# Mutating an antibody Fv against a DUF4911 domain-containing protein

The target, a DUF4911 domain-containing protein from Spirochaetales: METYSLRTLNGTNDFITLLRETDEGFVIRIVRDKDGYNEIINEFMSKELFETCVRTGYLTKVEAKPLVATA

The starting Fv (residues prefixed H: for heavy and L: for light, numbered sequentially along each chain; unprefixed residues are the target's): VH: QVQLLESGGKLVKPGGSLRLSCAASGFTFSKYEMIWIRQAPGKGLEWISYITGKEGKTIYADSLMGRFTISRDNAKNSLYLQMNSLRTEDTAVYYCARESGGYDDYGNYLLDIDHWGQGTLVTVSS VL: DIVMTQSPLSLPVTPGEPASISCRSSQSLVDDDSGAFVEWYLQKPGQSPQLLIYLVSRRASGVPDRFSGSGSGTDFTLKISRVEAEDAGVYYCMQGEEFPYTFGGGTKVEIK

Here is the predicted structure of the unmutated complex.
Amino acid sequence: METYSLRTLNGTNDFITLLRETDEGFVIRIVRDKDGYNEIINEFMSKELFETCVRTGYLTKVEAKPLVATA
Amino acid sequence: QVQLLESGGKLVKPGGSLRLSCAASGFTFSKYEMIWIRQAPGKGLEWISYITGKEGKTIYADSLMGRFTISRDNAKNSLYLQMNSLRTEDTAVYYCARESGGYDDYGNYLLDIDHWGQGTLVTVSS
Amino acid sequence: DIVMTQSPLSLPVTPGEPASISCRSSQSLVDDDSGAFVEWYLQKPGQSPQLLIYLVSRRASGVPDRFSGSGSGTDFTLKISRVEAEDAGVYYCMQGEEFPYTFGGGTKVEIK
Repeated sequence: METYSLRTLNGTNDFITLLRETDEGFVIRIVRDKDGYNEIINEFMSKELFETCVRTGYLTKVEAKPLVATA
Repeated sequence: QVQLLESGGKLVKPGGSLRLSCAASGFTFSKYEMIWIRQAPGKGLEWISYITGKEGKTIYADSLMGRFTISRDNAKNSLYLQMNSLRTEDTAVYYCARESGGYDDYGNYLLDIDHWGQGTLVTVSS
Repeated sequence: DIVMTQSPLSLPVTPGEPASISCRSSQSLVDDDSGAFVEWYLQKPGQSPQLLIYLVSRRASGVPDRFSGSGSGTDFTLKISRVEAEDAGVYYCMQGEEFPYTFGGGTKVEIK
């Protein structure tokens, strides 16, 4: 799964995780910082919109962290 | 009214092959991801495979060990499961199922299995 | 793979009494369980499964409000506030977060 950051105008970061690629786009999970808690939203984003957001820098890929340390 | 109707289940010897069909109606078939799920007699449900609507991208349960192939023919509104090298543990009722897409009335994006066929029985026995 | 463990295996219930079915995932699902793809299905005798609950707690269209779902972390629950005769059958939980989709082993609800 790939995760992207979205920098807000208020200096907080939202995160978008690609859960599944479909023919028309991506099923994504958005984690939004809501002043003391996270809001989690499952959403659909078209391939065209996603590519545009990456190209313009609105979305920036975040390196995946290992779930467990590898030996 | 969404309808899914499986066919092709029968008695087959171990090592044999069988192709199941699922006739779909009441919705735009090519817009929906489709799933095969099976249920051995008196047992629970097991997901088998998934195929995307237009491009036909496929995913399989590892337990199938490459013996099954999901496919679709959007012009015929039909889903297929080709089963090869059948074993007695493949004995089950096989369900054709539709994965939902889009949103519920509250704005939640959906990936649930919203419609199931009646099932078709495959028996693998000597 | 995510293993879904259901209990009890069999649940005899007197009509009008509540029923509760537990489902535990082998790993924590999404951080906020209100957004997790956890479903409950009912398979009535001689029928194919039908969707009851999606996204942990949302009732599918046409499902009576005596059915409710809840859960967090690894623990998910289906409750029937007042069991009716038509509720008999096998209940399955399922996770749809990642492939392979996995079902719980089922809970047979019997009306006594």

Nothing was measured in the laboratory, so every structure and every effect on binding is a model's prediction.

1. The modelled interface after H:E55R/H:D104Y was less stable than that of the starting design. H:E55, in CDR-H2, had rested against D23 and hydrogen-bonded to it through the backbone, despite their shared negative charge. H:D104, in CDR-H3, had no steady contact. Arginine might seem a natural partner for D23, but the mutant could not be placed on the target with confidence, leaving the cause unclear. The starting design remained the current lead.

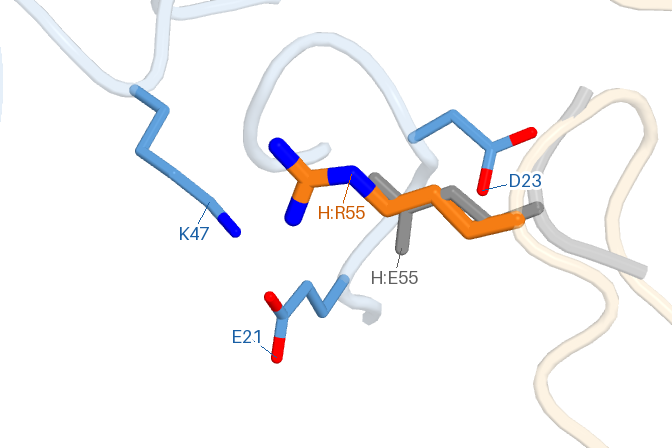
H:E55R near target E21, D23 and K47, with the old side chain in gray, the new one in orange and target residues in blue. These views use one predicted model apiece and draw its polar contacts as dashes; a bond that most other predictions lack is treated as absent in the text.

2. Predicted binding improved with H:G101R. The CDR-H3 glycine had made no steady contact, whereas the arginine just reached E24 in a target loop. Elsewhere, L:D33 replaced L:D32 against I40. A positive charge near the acidic loop may have helped, although so light a touch was thin evidence. This mutant became the current lead.

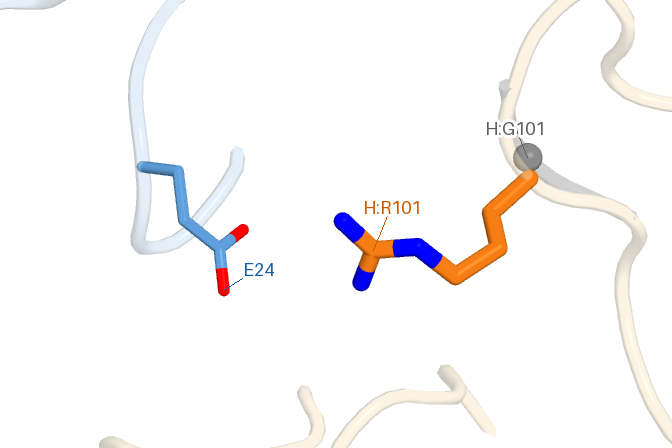
H:G101R beside target E24.

3. The L:A36L/L:F99M mutant's engagement with the target was predicted to remain about steady. In CDR-L1, leucine packed against R29 and I40, where alanine had only grazed R29. In CDR-L3, methionine lay against R20 as phenylalanine had. H:Y109 gained a backbone hydrogen bond with N42, while L:D33 left I40. The added packing brought no net benefit, and neither mutation was kept.

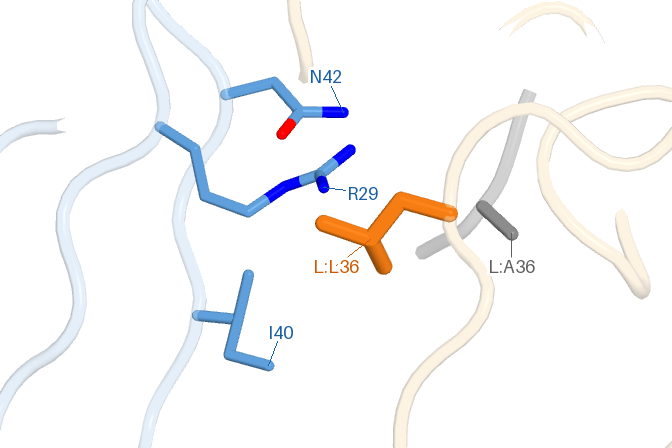
L:A36L with target R29, I40 and N42.

4. When H:Y103F was introduced, the computed verdict for binding was impairment. This CDR-H3 tyrosine had packed against E43 and hydrogen-bonded to both E43 and the backbone of F44. Phenylalanine preserved the packing but, lacking the hydroxyl, lost the bonds. A new hydrogen bond from H:Y50 to R20 evidently did not compensate, and the tyrosine stayed.

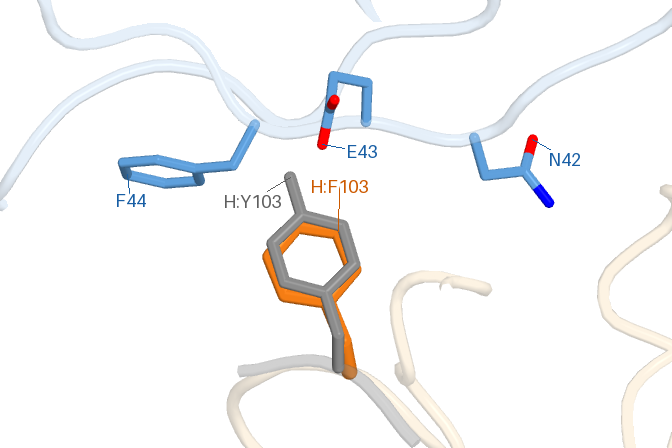
H:Y103F with target N42, E43 and F44.

5. The interface after H:Y109L/L:D31L was predicted to be about as stable as the current lead's. H:Y109, in CDR-H3, had lain across the strand residues V27, N42, E43 and F44, and leucine retained all but F44. Position L:31 made no steady contact with either side chain. A smaller hydrophobic residue seemed able to do much of the ring's work, but the pair was not carried forward.

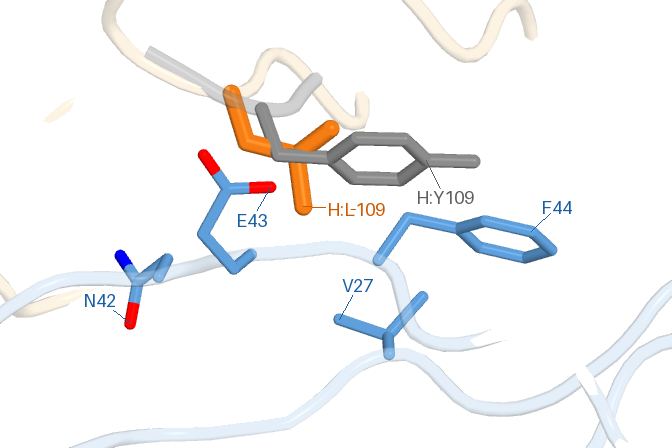
H:Y109L with target V27, N42, E43 and F44.

6. Modelled binding improved with H:L110Y/L:V30F. In CDR-L1, phenylalanine packed against R29 and I40, as valine had, while H:110 had no steady contact before or after. Nearby, H:N108 settled against N42 and hydrogen-bonded to its backbone, and H:Y109 formed a backbone-to-backbone bond with the same residue. H:L111 lost its packing on V27, and L:D33 its packing on I40. The larger ring may have covered its patch better, or CDR-H3 may have sat better along the strand. Neither mutation was tested alone, and both entered the current lead.

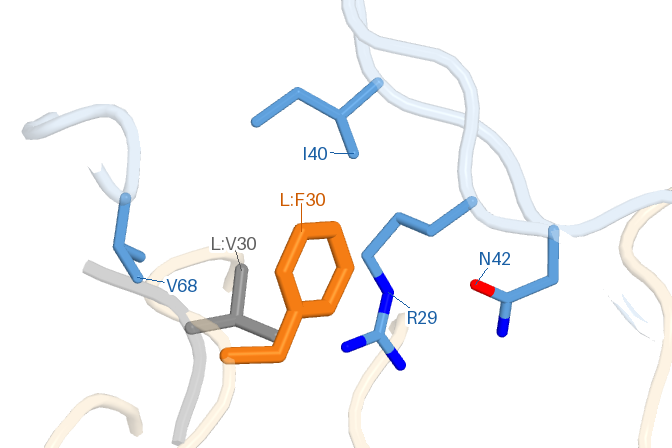
L:V30F with target R29, I40, N42 and V68.

7. The L:E97W mutant's predicted engagement with the target faded sharply. The CDR-L3 glutamate had formed a salt bridge with R29, which tryptophan exchanged for packing against M1, L19 and R29. H:L111 regained V27, and H:N108 no longer packed on N42. The large drop suggested that pairing the charge of R29 mattered more than covering extra surface. The glutamate was retained.

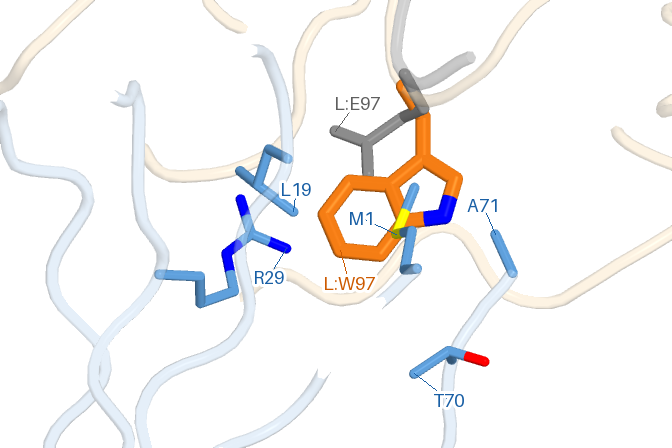
L:E97W with target M1, L19, R29, T70 and A71.

8. With L:Y101F introduced, the predicted verdict for binding was essentially no change. The CDR-L3 ring still lay against R20 but lost its hydrogen bond to that residue, while H:L111 packed against R20 and V27. Unlike the hydroxyl of H:Y103, this one appeared dispensable, perhaps because the ring and nearby packing sufficed. The current lead stood.

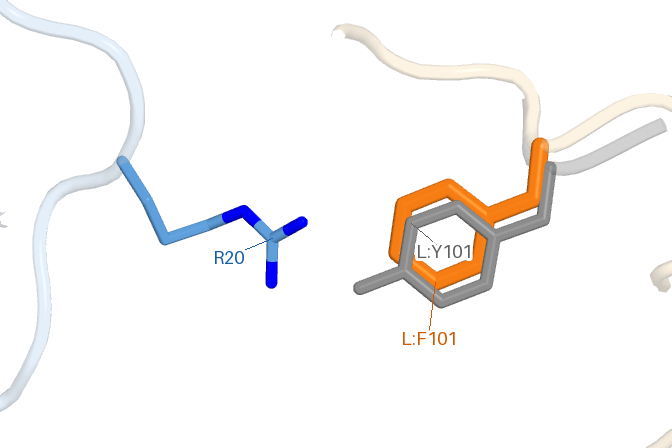
L:Y101F beside target R20.

9. The computed interface after L:F99Y was less stable. Both rings packed against R20, but the mutant lost the salt bridge between H:E99 and that arginine. It gained packing from H:L111 and a backbone hydrogen bond from L:E97, both to R20. The added hydroxyl may have rearranged this crowded site at the expense of the charge pair, and the mutation was dropped.

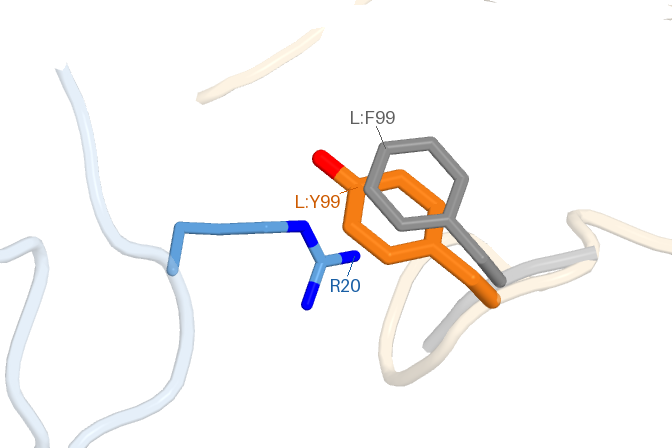
L:F99Y beside target R20.

10. Binding was predicted to hold with L:E98F. The CDR-L3 glutamate had only brushed M1, at the target's N-terminus, whereas phenylalanine packed against it. H:L111 also packed on R20. Contact with a chain end, which is often mobile, may be worth little, and the mutation was not adopted.

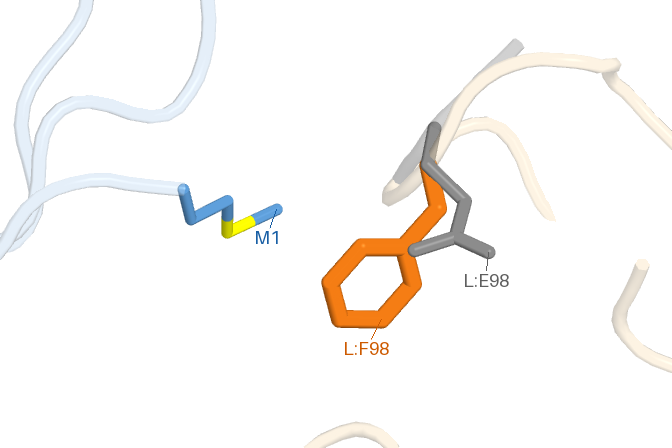
L:E98F beside target M1.

11. The H:Y103M mutant's modelled engagement with the target fell steeply. Methionine lost the tyrosine's hydrogen bond to E43 and hardly reached that residue at all. Phenylalanine, which kept the packing, had cost less against an earlier lead. Together these results suggested that ring and hydroxyl both contributed, and H:Y103 stayed.

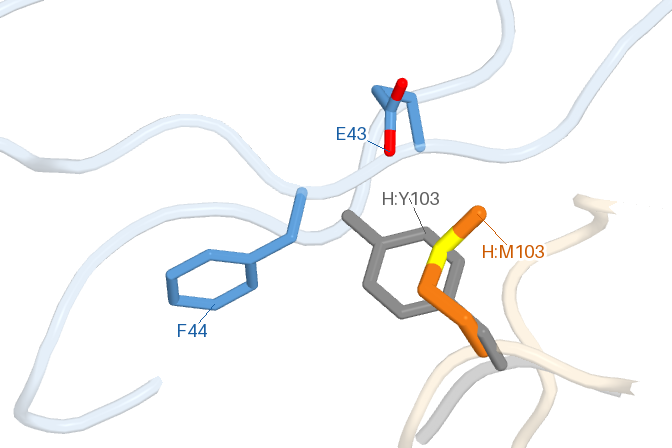
H:Y103M with target E43 and F44.

12. When H:L111D/L:Y101R was introduced, the predicted verdict for binding was severe impairment. In CDR-H3, aspartate replaced leucine's light contact with R20 and V27 by a salt bridge to R20, which also gained a salt bridge from H:E33 and a hydrogen bond from H:Y50. However, L:R101 put a positive charge beside R20 in place of the tyrosine's packing and hydrogen bond, and H:R101 came close to it too. H:N108 lost its hold on N42, and H:Y109 its backbone-to-backbone bond there. Repulsion and a disturbed CDR-H3 plausibly outweighed the gains, though the mutations' effects could not be separated. Both were discarded.

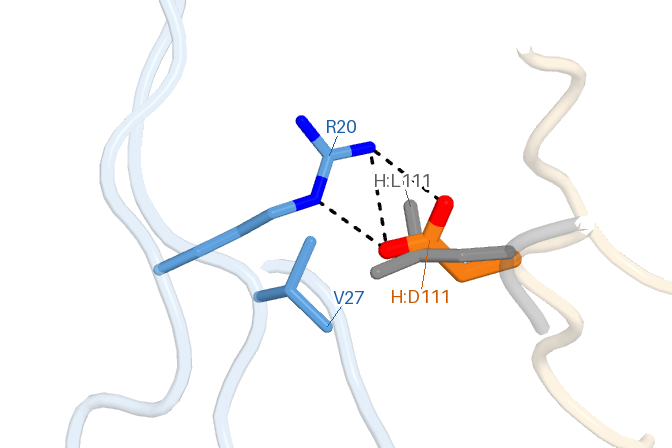
H:L111D with target R20 and V27.

13. The interface after H:D112T was predicted to be more stable. Neither aspartate nor threonine made steady contact from this CDR-H3 position, but neighboring H:L111 now packed against R20 and V27. The effect was presumably indirect, through loop shape or the removal of a charge. That packing alone did not explain it, having also appeared with L:Y101F without benefit. This mutant became the current lead.

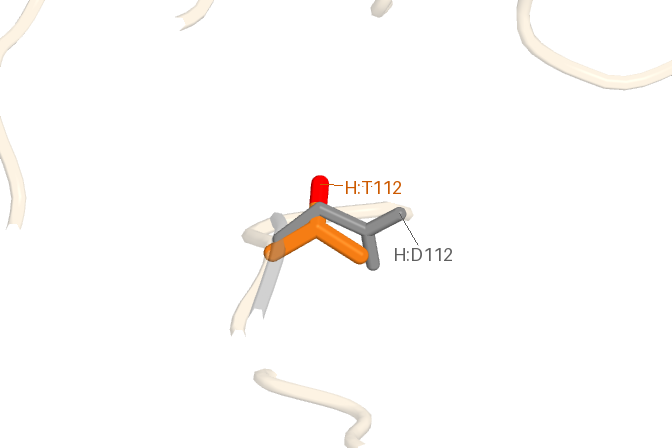
H:D112T, with no target residue close enough to be drawn.

14. Computed binding worsened greatly with H:E55K/H:R101D. In the current lead, H:E55 formed a salt bridge with the helix residue K47, while H:R101 packed against T22 and formed a salt bridge with E24. Lysine kept the contacts with D23 and added a hydrogen bond to its backbone, but brought like charge near K47. Aspartate made no steady contact, and H:L111 slipped off V27. Breaking the charge pairs probably caused the loss, in unknown shares, and neither mutation was kept.

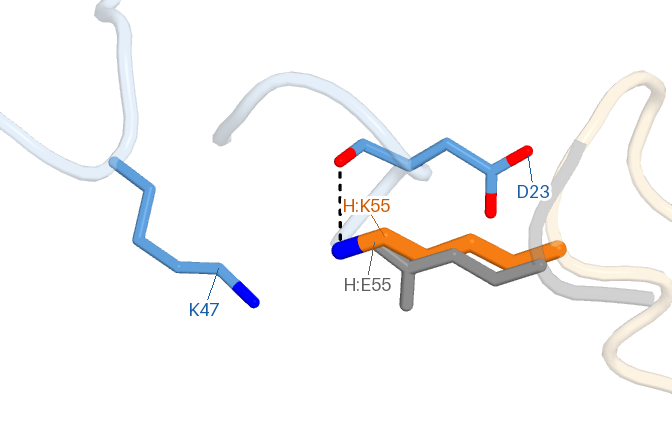
H:E55K with target D23 and K47.

15. The L:E98Q mutant's engagement with the target was expected to stay about level. Glutamine skimmed M1 just as glutamate had. As with phenylalanine, removing the charge at this peripheral position made little difference, and the current lead was unchanged.

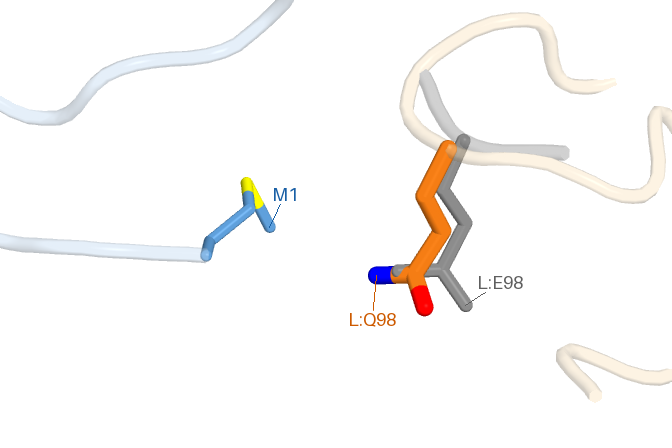
L:E98Q beside target M1.

The best design came from mutant 13 and carried H:G101R/H:L110Y/H:D112T/L:V30F. Its interface was confidently modelled, and its predicted binding was far better than that of the starting design.

Its sequence: VH: QVQLLESGGKLVKPGGSLRLSCAASGFTFSKYEMIWIRQAPGKGLEWISYITGKEGKTIYADSLMGRFTISRDNAKNSLYLQMNSLRTEDTAVYYCARESRGYDDYGNYYLTIDHWGQGTLVTVSS VL: DIVMTQSPLSLPVTPGEPASISCRSSQSLFDDDSGAFVEWYLQKPGQSPQLLIYLVSRRASGVPDRFSGSGSGTDFTLKISRVEAEDAGVYYCMQGEEFPYTFGGGTKVEIK

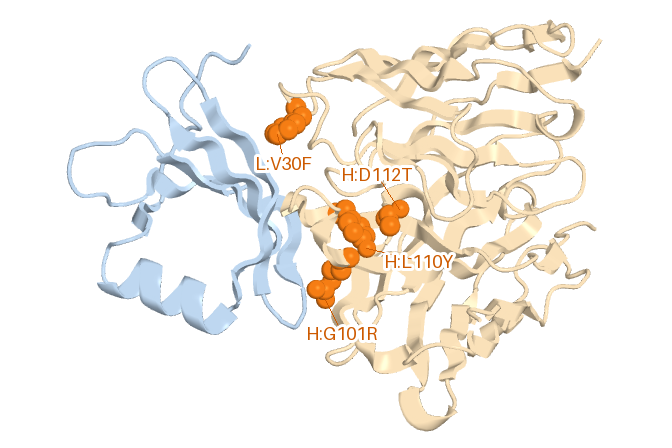
The final complex, with the target in pale blue, the binder in pale orange and side chains that differ from the start as orange spheres.

For this target, the predictions favored acidic partners for the strand arginines, with H:E99 at R20 and L:E97 at R29. They also favored nonpolar packing around those arginines, from L:F99, H:L111 and a ring at L:101 on R20, and from L:F30 on R29 and I40. Along N42 to F44, the preferred arrangement had tyrosine at H:103, a hydrophobic side chain at H:109, and hydrogen bonds to the backbone of N42. The acidic stretch from E21 to E24 suited H:R101, the untested H:K57 and hydrogen bonds from the CDR-H2 backbone, while H:E55 paired with K47. Away from direct contact, threonine was preferred to aspartate at H:112.

The predictions argued against trading the R29 salt bridge for bulk, removing the hydroxyl or ring of H:Y103, and adding a hydroxyl at L:99. Positive charge at H:55 or L:101 also looked unfavorable, though each was tried only alongside another mutation. Extra packing on M1 offered no predicted advantage.